User: The target is a CMP/dCMP-type deaminase domain-containing protein: MSRLDWKQYALMIAKVASARSEDPYQQVGACVLRKDHSVACVGYNGAPPGVEIDWSNRDERRARVIHAEANAFRYLRPQEGYLLAATLLPCRSCIQLAASYGIDKIVYADEYEKDDMAHKLCAEFGIELVKITPG

The starting binder is a nanobody: QVQLQESGGGLVEAGGSLRLSCLGSGLISSLNWNGWFRQAPGKEREFVASITSEDGITNYADSVKGRFTISRDNAKNTVYLQMSSLKPEDTAVYYCAGQYPRRPPVWGQGTQVTVSS

Modelled complex:
Amino acid sequence: MSRLDWKQYALMIAKVASARSEDPYQQVGACVLRKDHSVACVGYNGAPPGVEIDWSNRDERRARVIHAEANAFRYLRPQEGYLLAATLLPCRSCIQLAASYGIDKIVYADEYEKDDMAHKLCAEFGIELVKITPG
Amino acid sequence: QVQLQESGGGLVEAGGSLRLSCLGSGLISSLNWNGWFRQAPGKEREFVASITSEDGITNYADSVKGRFTISRDNAKNTVYLQMSSLKPEDTAVYYCAGQYPRRPPVWGQGTQVTVSS
Repeated sequence: MSRLDWKQYALMIAKVASARSEDPYQQVGACVLRKDHSVACVGYNGAPPGVEIDWSNRDERRARVIHAEANAFRYLRPQEGYLLAATLLPCRSCIQLAASYGIDKIVYADEYEKDDMAHKLCAEFGIELVKITPG
Repeated sequence: QVQLQESGGGLVEAGGSLRLSCLGSGLISSLNWNGWFRQAPGKEREFVASITSEDGITNYADSVKGRFTISRDNAKNTVYLQMSSLKPEDTAVYYCAGQYPRRPPVWGQGTQVTVSS
């Protein structure tokens, strides 16, 4: 077994985090590494603590489910994070949050919908965005 | 600050090939990533391809996957975009780009690629 590089490492941790998601349609995970490659935080998509939702109702999910990245960022100090790994391409709002926290790099494994704007926004915000095939 | 200069654009028949070059005035390896974007008349600038400096990971827009290849030659301080199987839809101004961490992108001036049917 080959030693994982740091991007693959963070993505594997994000994948593990996604396994805690209660969302029956999309289990998303996120992991943030610091510049020294220690793990700063992890998160998965879900309703806020103590909130019950009807998962079969799309409007309820869209209004109440917090993205994995946003959930992870609750534990992050500004400028503390370096690399954000996400199992799914972050939405535009999460890219904005990553920029505001000072994230330098975003890696992701998959896409729910194609969003060519993600590369443009990351370039504008000074964030390297790269899709990685899980090894 | 690195300055980027594109070359290799021109008129090419559909199905043809073209290689774009992007020469840096300073070390392009000092940029976090290098890449290509394009802009057709009346459209927004769109991502085409990128290559990371640290580990050489490449990414491509779906519209060019399998037809375009990005590469970097650090000894020549140049980023290339090899374009094959060109279509009229690929007609655009192509911009070389790169970025220092947490700074705005560095852009080249653009080179016109026109694909005739």

How does it sit?

Model: Its CDR2 lies against the target's E128–I132 strand, framework residues meet the helix around target H119, and CDR3 reaches target A123, G126 and D104. Numbering is sequential along each chain, not an antibody scheme. All structures and outcomes here come from comparing computed predictions, not from measurements.

User: What does the first trial, W33K/T52A/N59M/P105S, do?

Model: Binder W33 touches target A123 and E128, T52 touches E128 and V130, N59 meets V130 and K131, and P105 meets A123 and E124. The variant ranks far worse, so the start remains the reference, the best design so far. With no reliable placement, no single replacement can be blamed.

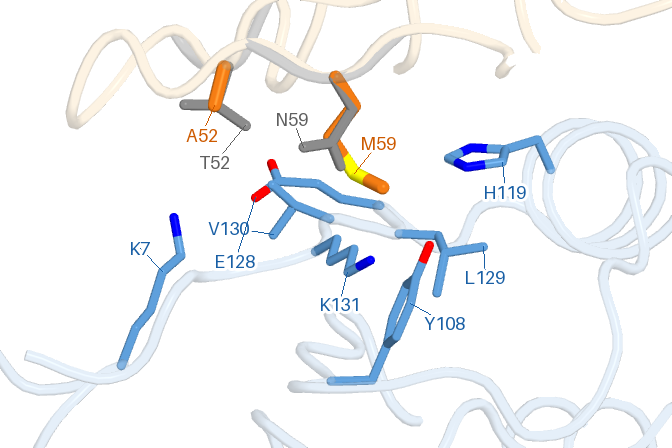
N59M and T52A overlaid on the earlier pose near target E128–K131, with old side chains gray, new ones orange and target residues blue. Each close-up shows one of several predicted models, with close polar atoms joined by dashes; the text counts only contacts that most of the models share.

User: And Q99T, in CDR3?

Model: Q99 hydrogen-bonds to the backbone of target A123 and touches G126. The modelled interaction gets much stronger, making this the reference. Threonine rests against both, and binder F37 gains contact with A123, although binder R102 loses some contacts. A shorter side chain may let the helix settle closer.

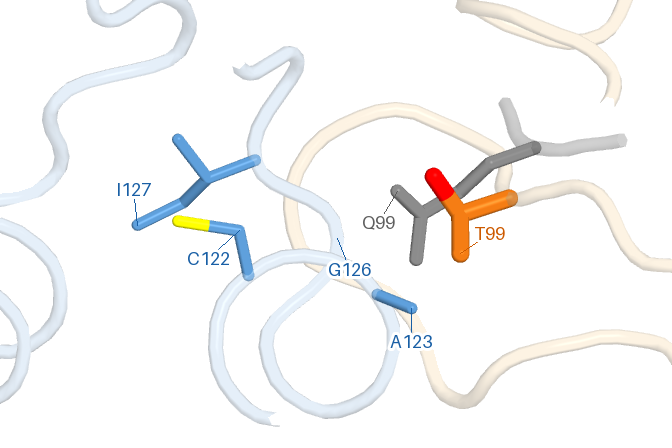
Q99T beside target A123 and G126.

User: What about T52A alone?

Model: T52, in CDR2, lies against target E128 and V130. This trial ranks far worse. Alanine keeps only E128, and new hydrogen bonds elsewhere do not compensate, suggesting that covering the hydrophobic V130 matters.

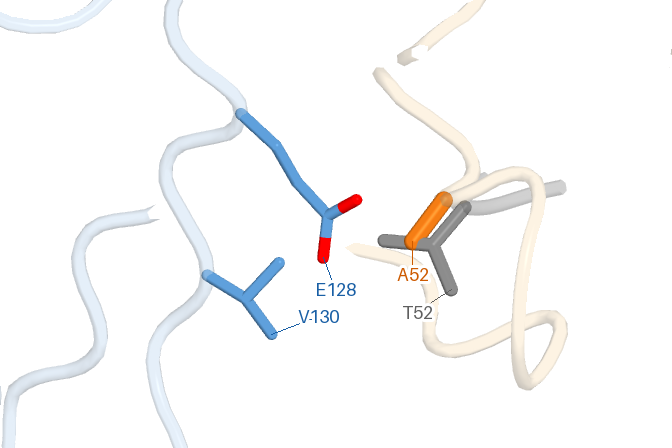
T52A beside target E128 and V130.

User: How does N32R fare in CDR1?

Model: N32 only grazes target D104, G126 and E128. The modelled interaction gets weaker. Arginine bonds to the D104 and G126 backbones and forms a salt bridge with D104, but binder R102 loses its own bridge there and binder W33 loses E128. The arginines may compete.

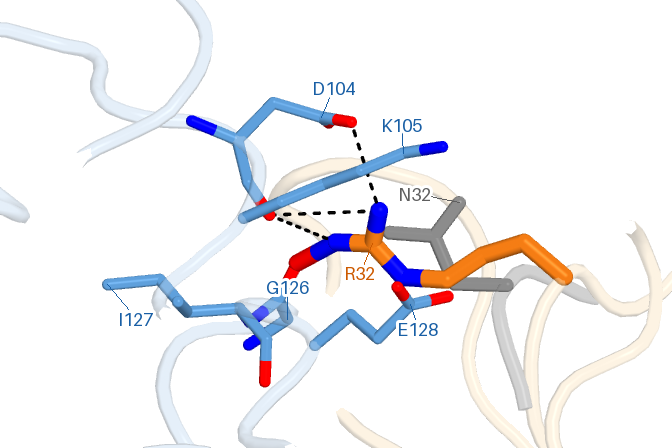
N32R near target D104, G126 and E128.

User: And N59I, in CDR2?

Model: N59 contacts target V130 and K131, hydrogen-bonding to the K131 backbone. The design ranks far worse and has no dependable pose. Isoleucine's branched, nonpolar side chain cannot make that bond, which may contribute.

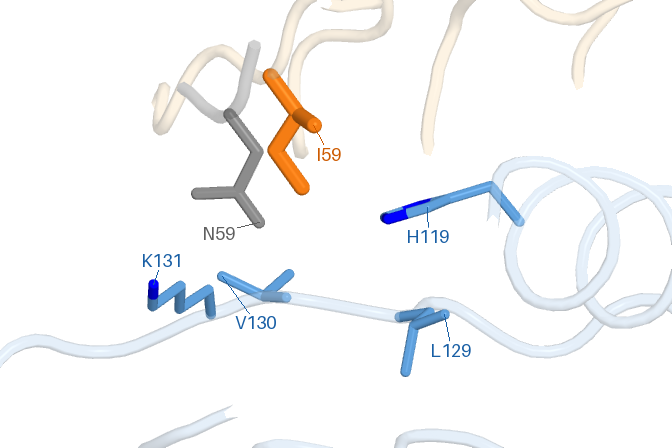
N59I near target V130 and K131.

User: What happens with S50R?

Model: S50, in CDR2, hardly reaches target L129. The modelled interaction gets much weaker. Arginine hydrogen-bonds to target H119 and the L129 backbone, so the contacts don't explain the loss; burying a bulky charge may be costly.

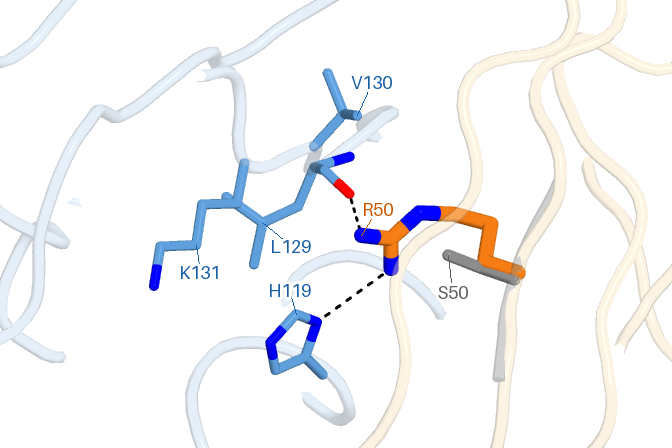
S50R near target H119 and L129.

User: What about N59F?

Model: This again replaces the amide bonded to target K131's backbone. It ranks far worse, with no trustworthy placement. A ring apparently substitutes for the small polar group no better than isoleucine does.

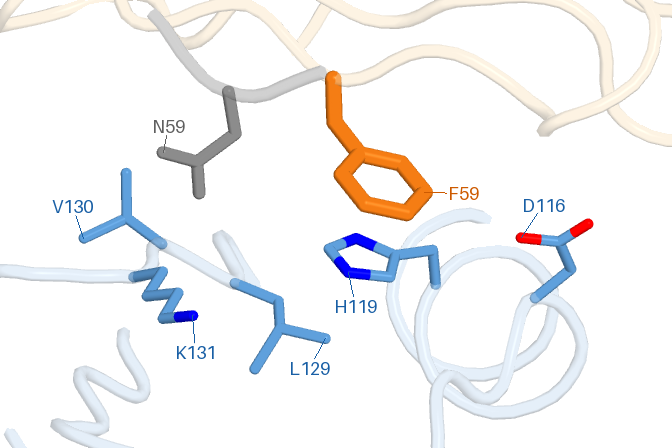
N59F near target H119, V130 and K131.

User: And I57R?

Model: I57, in CDR2, covers target V130 and I132. The result is a much weaker modelled interaction. Arginine keeps both contacts and pairs with target D5, but approaches the positive K7. Repulsion and a poorer match to the hydrophobic patch probably outweigh the salt bridge.

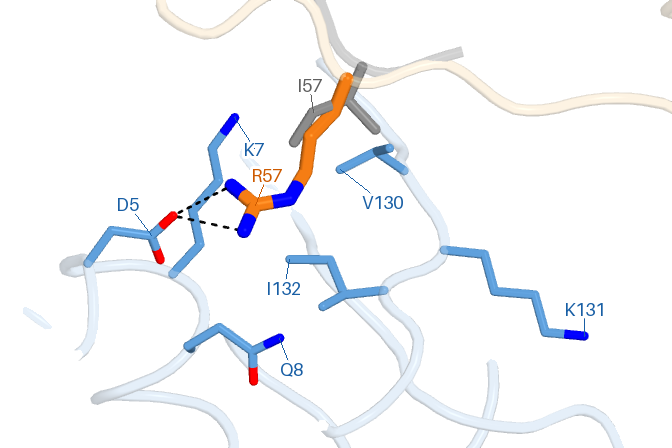
I57R near target D5, K7, V130 and I132.

User: How does L31F/N32S/Y100A/P105A do?

Model: In CDR1, L31 has no consistent contact and N32 skims target D104, G126 and E128. In CDR3, Y100 grazes target G126 and P105 touches A123 and E124. The combination ranks better and becomes the reference. A105 makes a backbone-to-backbone hydrogen bond with target A123, and binder R102 regains its bond to target G102, while binder W33 and T99 lose some packing. Alanine's backbone NH, which proline lacks, may help, but no replacement is isolated.

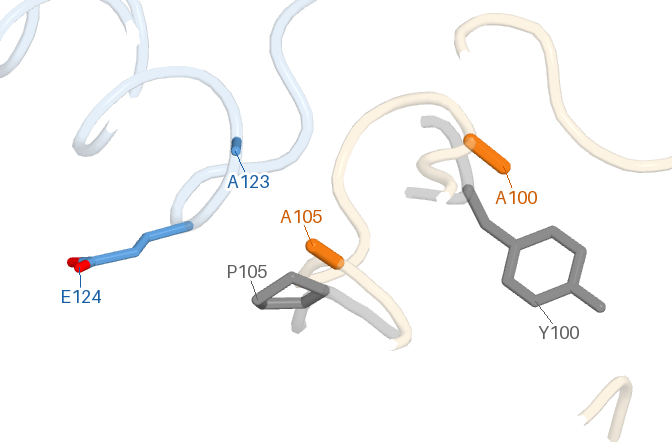
P105A and Y100A with target A123 and E124.

User: What does S32Y do?

Model: S32 just brushes target E128. The ranking is essentially unchanged, so serine stays. Tyrosine lies against E128 and bonds to the target's D104 and G126 backbones, so extra contacts here seem to bring little.

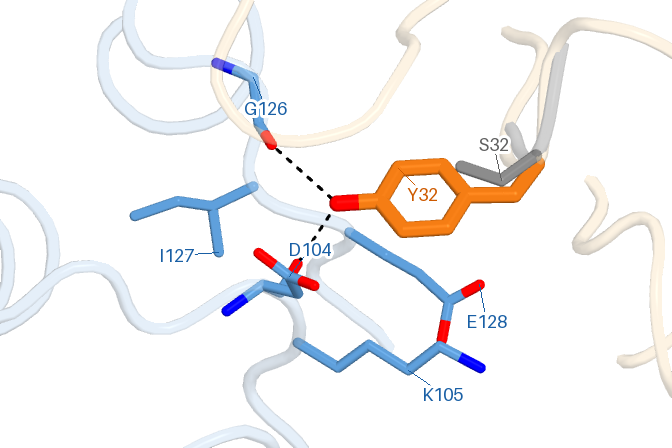
S32Y near target D104, G126 and E128.

User: And T99W?

Model: T99 sits against target A123. The modelled interaction gets far weaker. Tryptophan scarcely touches A123, and the backbone bonds from binder R102 and A105 to target G126 and A123 disappear. Its bulk probably pushes CDR3 away.

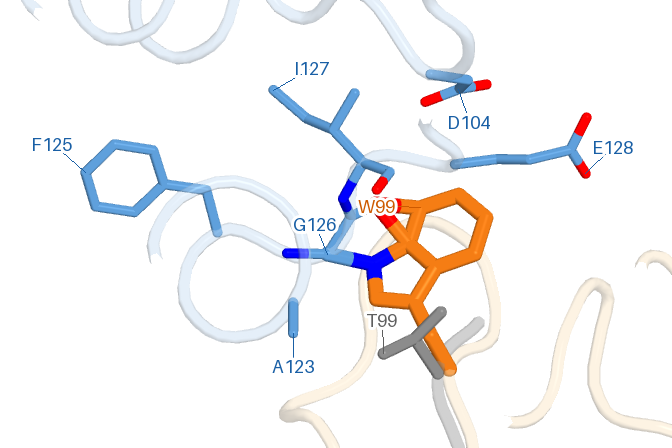
T99W near target A123 and G126.

User: What about T52N/I57V/N59T/A105G?

Model: Binder T52, I57 and N59 surround target V130, with N59 bonded to K131, while binder A105 bonds to target A123. This trial ranks far worse. Its pose is too uncertain to interpret, though disturbing several strand contacts together is a plausible cause.

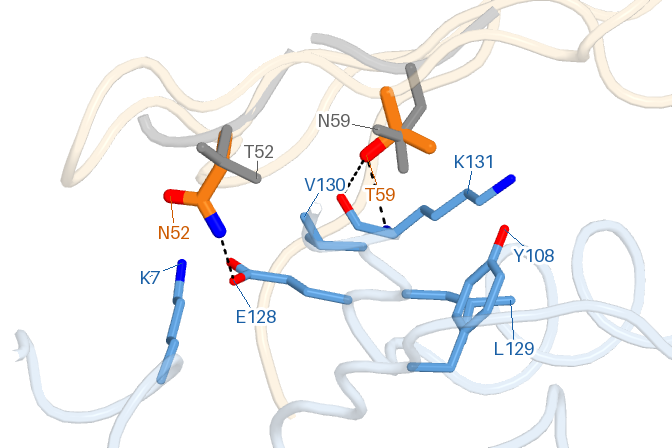
N59T and T52N near target E128–K131.

User: How does P101S fare?

Model: P101, in CDR3, rests against target D104. The modelled interaction gets stronger, and serine is carried into the reference. It hydrogen-bonds to D104; either that bond or relief from proline's rigidity could be responsible.

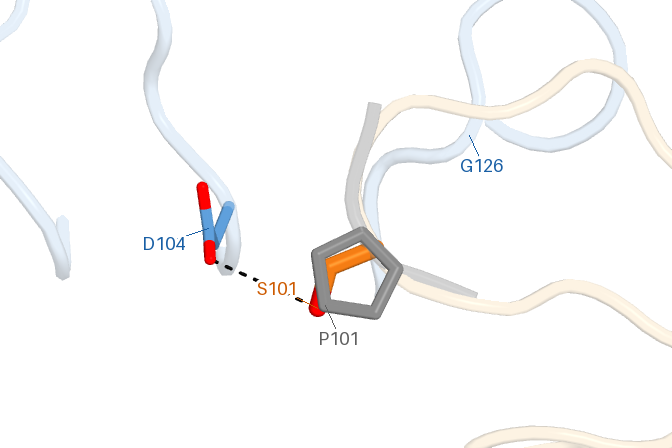
P101S near target D104 and G126.

User: And N59E?

Model: N59 still touches target V130 and bonds to the K131 backbone. The variant ranks far worse. Glutamate keeps that bond and adds others to target Y108 and H119, but sits near the negative E111. Charge and size therefore seem to matter alongside hydrogen bonding.

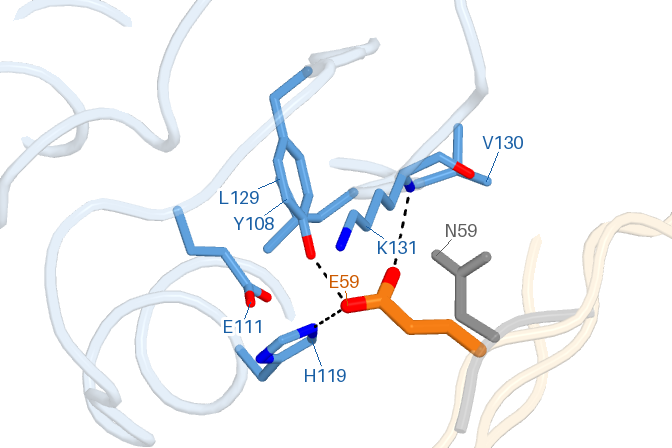
N59E near target Y108, E111, H119 and K131.

User: What does S101L do?

Model: S101 hydrogen-bonds to target D104. The ranking holds about level, and the reference keeps serine. Leucine simply leans on D104, suggesting that the earlier gain owes more to removing proline than to the bond.

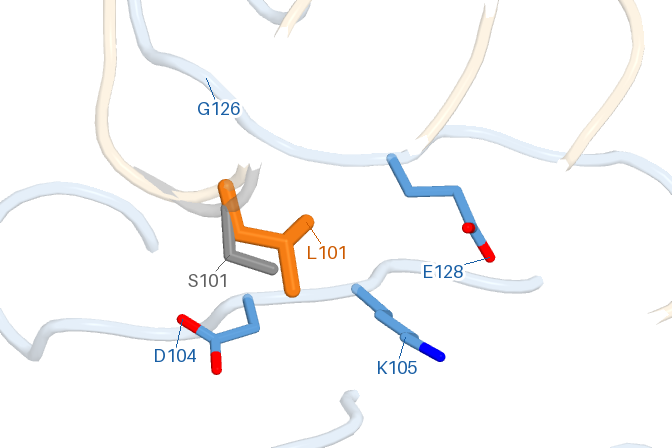
S101L near target D104 and K105.

User: What about E54Y/I57D/N59I/P104K?

Model: Binder E54 forms a salt bridge with target K105, I57 and N59 hold the target's V130–I132 stretch, and binder P104 grazes target A123, E124 and G126. The design ranks far worse, without a credible pose. N59I is already damaging alone and may suffice to explain this.

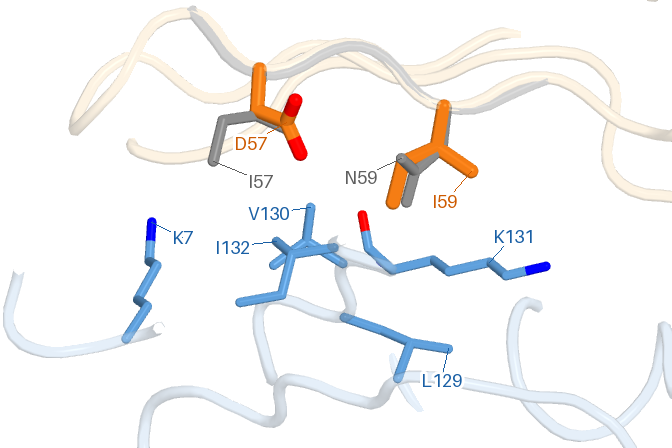
N59I and I57D overlaid on the earlier pose near target V130–I132.

User: And I57V alone?

Model: I57 spans target V130 and I132. The modelled interaction gets weaker. Valine touches only V130, so isoleucine's extra carbon seems necessary to reach I132.

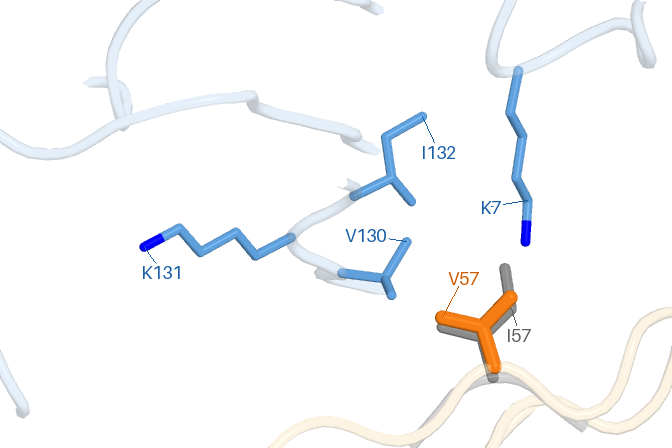
I57V beside target V130 and I132.

User: Which design is best overall?

Model: The one carrying L31F/N32S/Q99T/Y100A/P101S/P105A, which ranks far better than the start and has a confidently predicted interface: QVQLQESGGGLVEAGGSLRLSCLGSGLISSFSWNGWFRQAPGKEREFVASITSEDGITNYADSVKGRFTISRDNAKNTVYLQMSSLKPEDTAVYYCAGTASRRPAVWGQGTQVTVSS

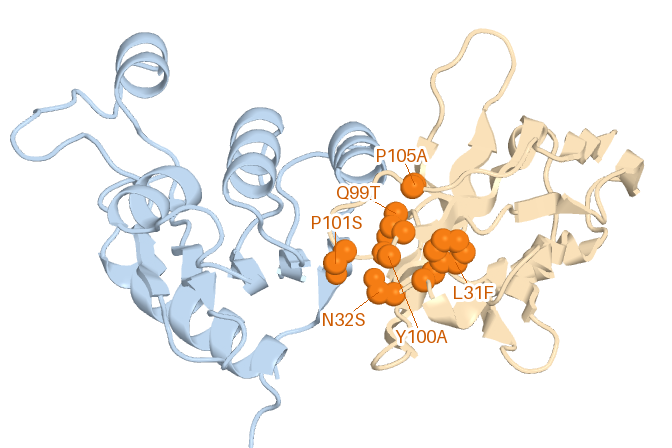
The final complex, with the target pale blue, the binder pale orange and side chains changed from the start as orange spheres.

User: What does this target want from a binder?

Model: The predictions favor a CDR2 closely matched to the target's E128–I132 strand: threonine at 52 to cover V130, isoleucine at 57 to reach I132, and a small neutral amide at 59 bonded to the K131 backbone. In CDR3 they favor compact threonine at 99, serine or leucine over proline at 101, and, less certainly, alanine at 105 against target A123.

Binder R102 ties into target Q79, G102, D104 and G126. Binder F37 and F47 cover target H119, while binder E44, E54 and D55 pair with target K120, K105 and K7. None of these is replaced alone, so their value is inferred from contacts.

The predictions disfavor arginine at binder 32, 50 or 57, tryptophan at 99, shortening 52 or 57, and hydrophobic or acidic residues at 59, even where a replacement adds contacts.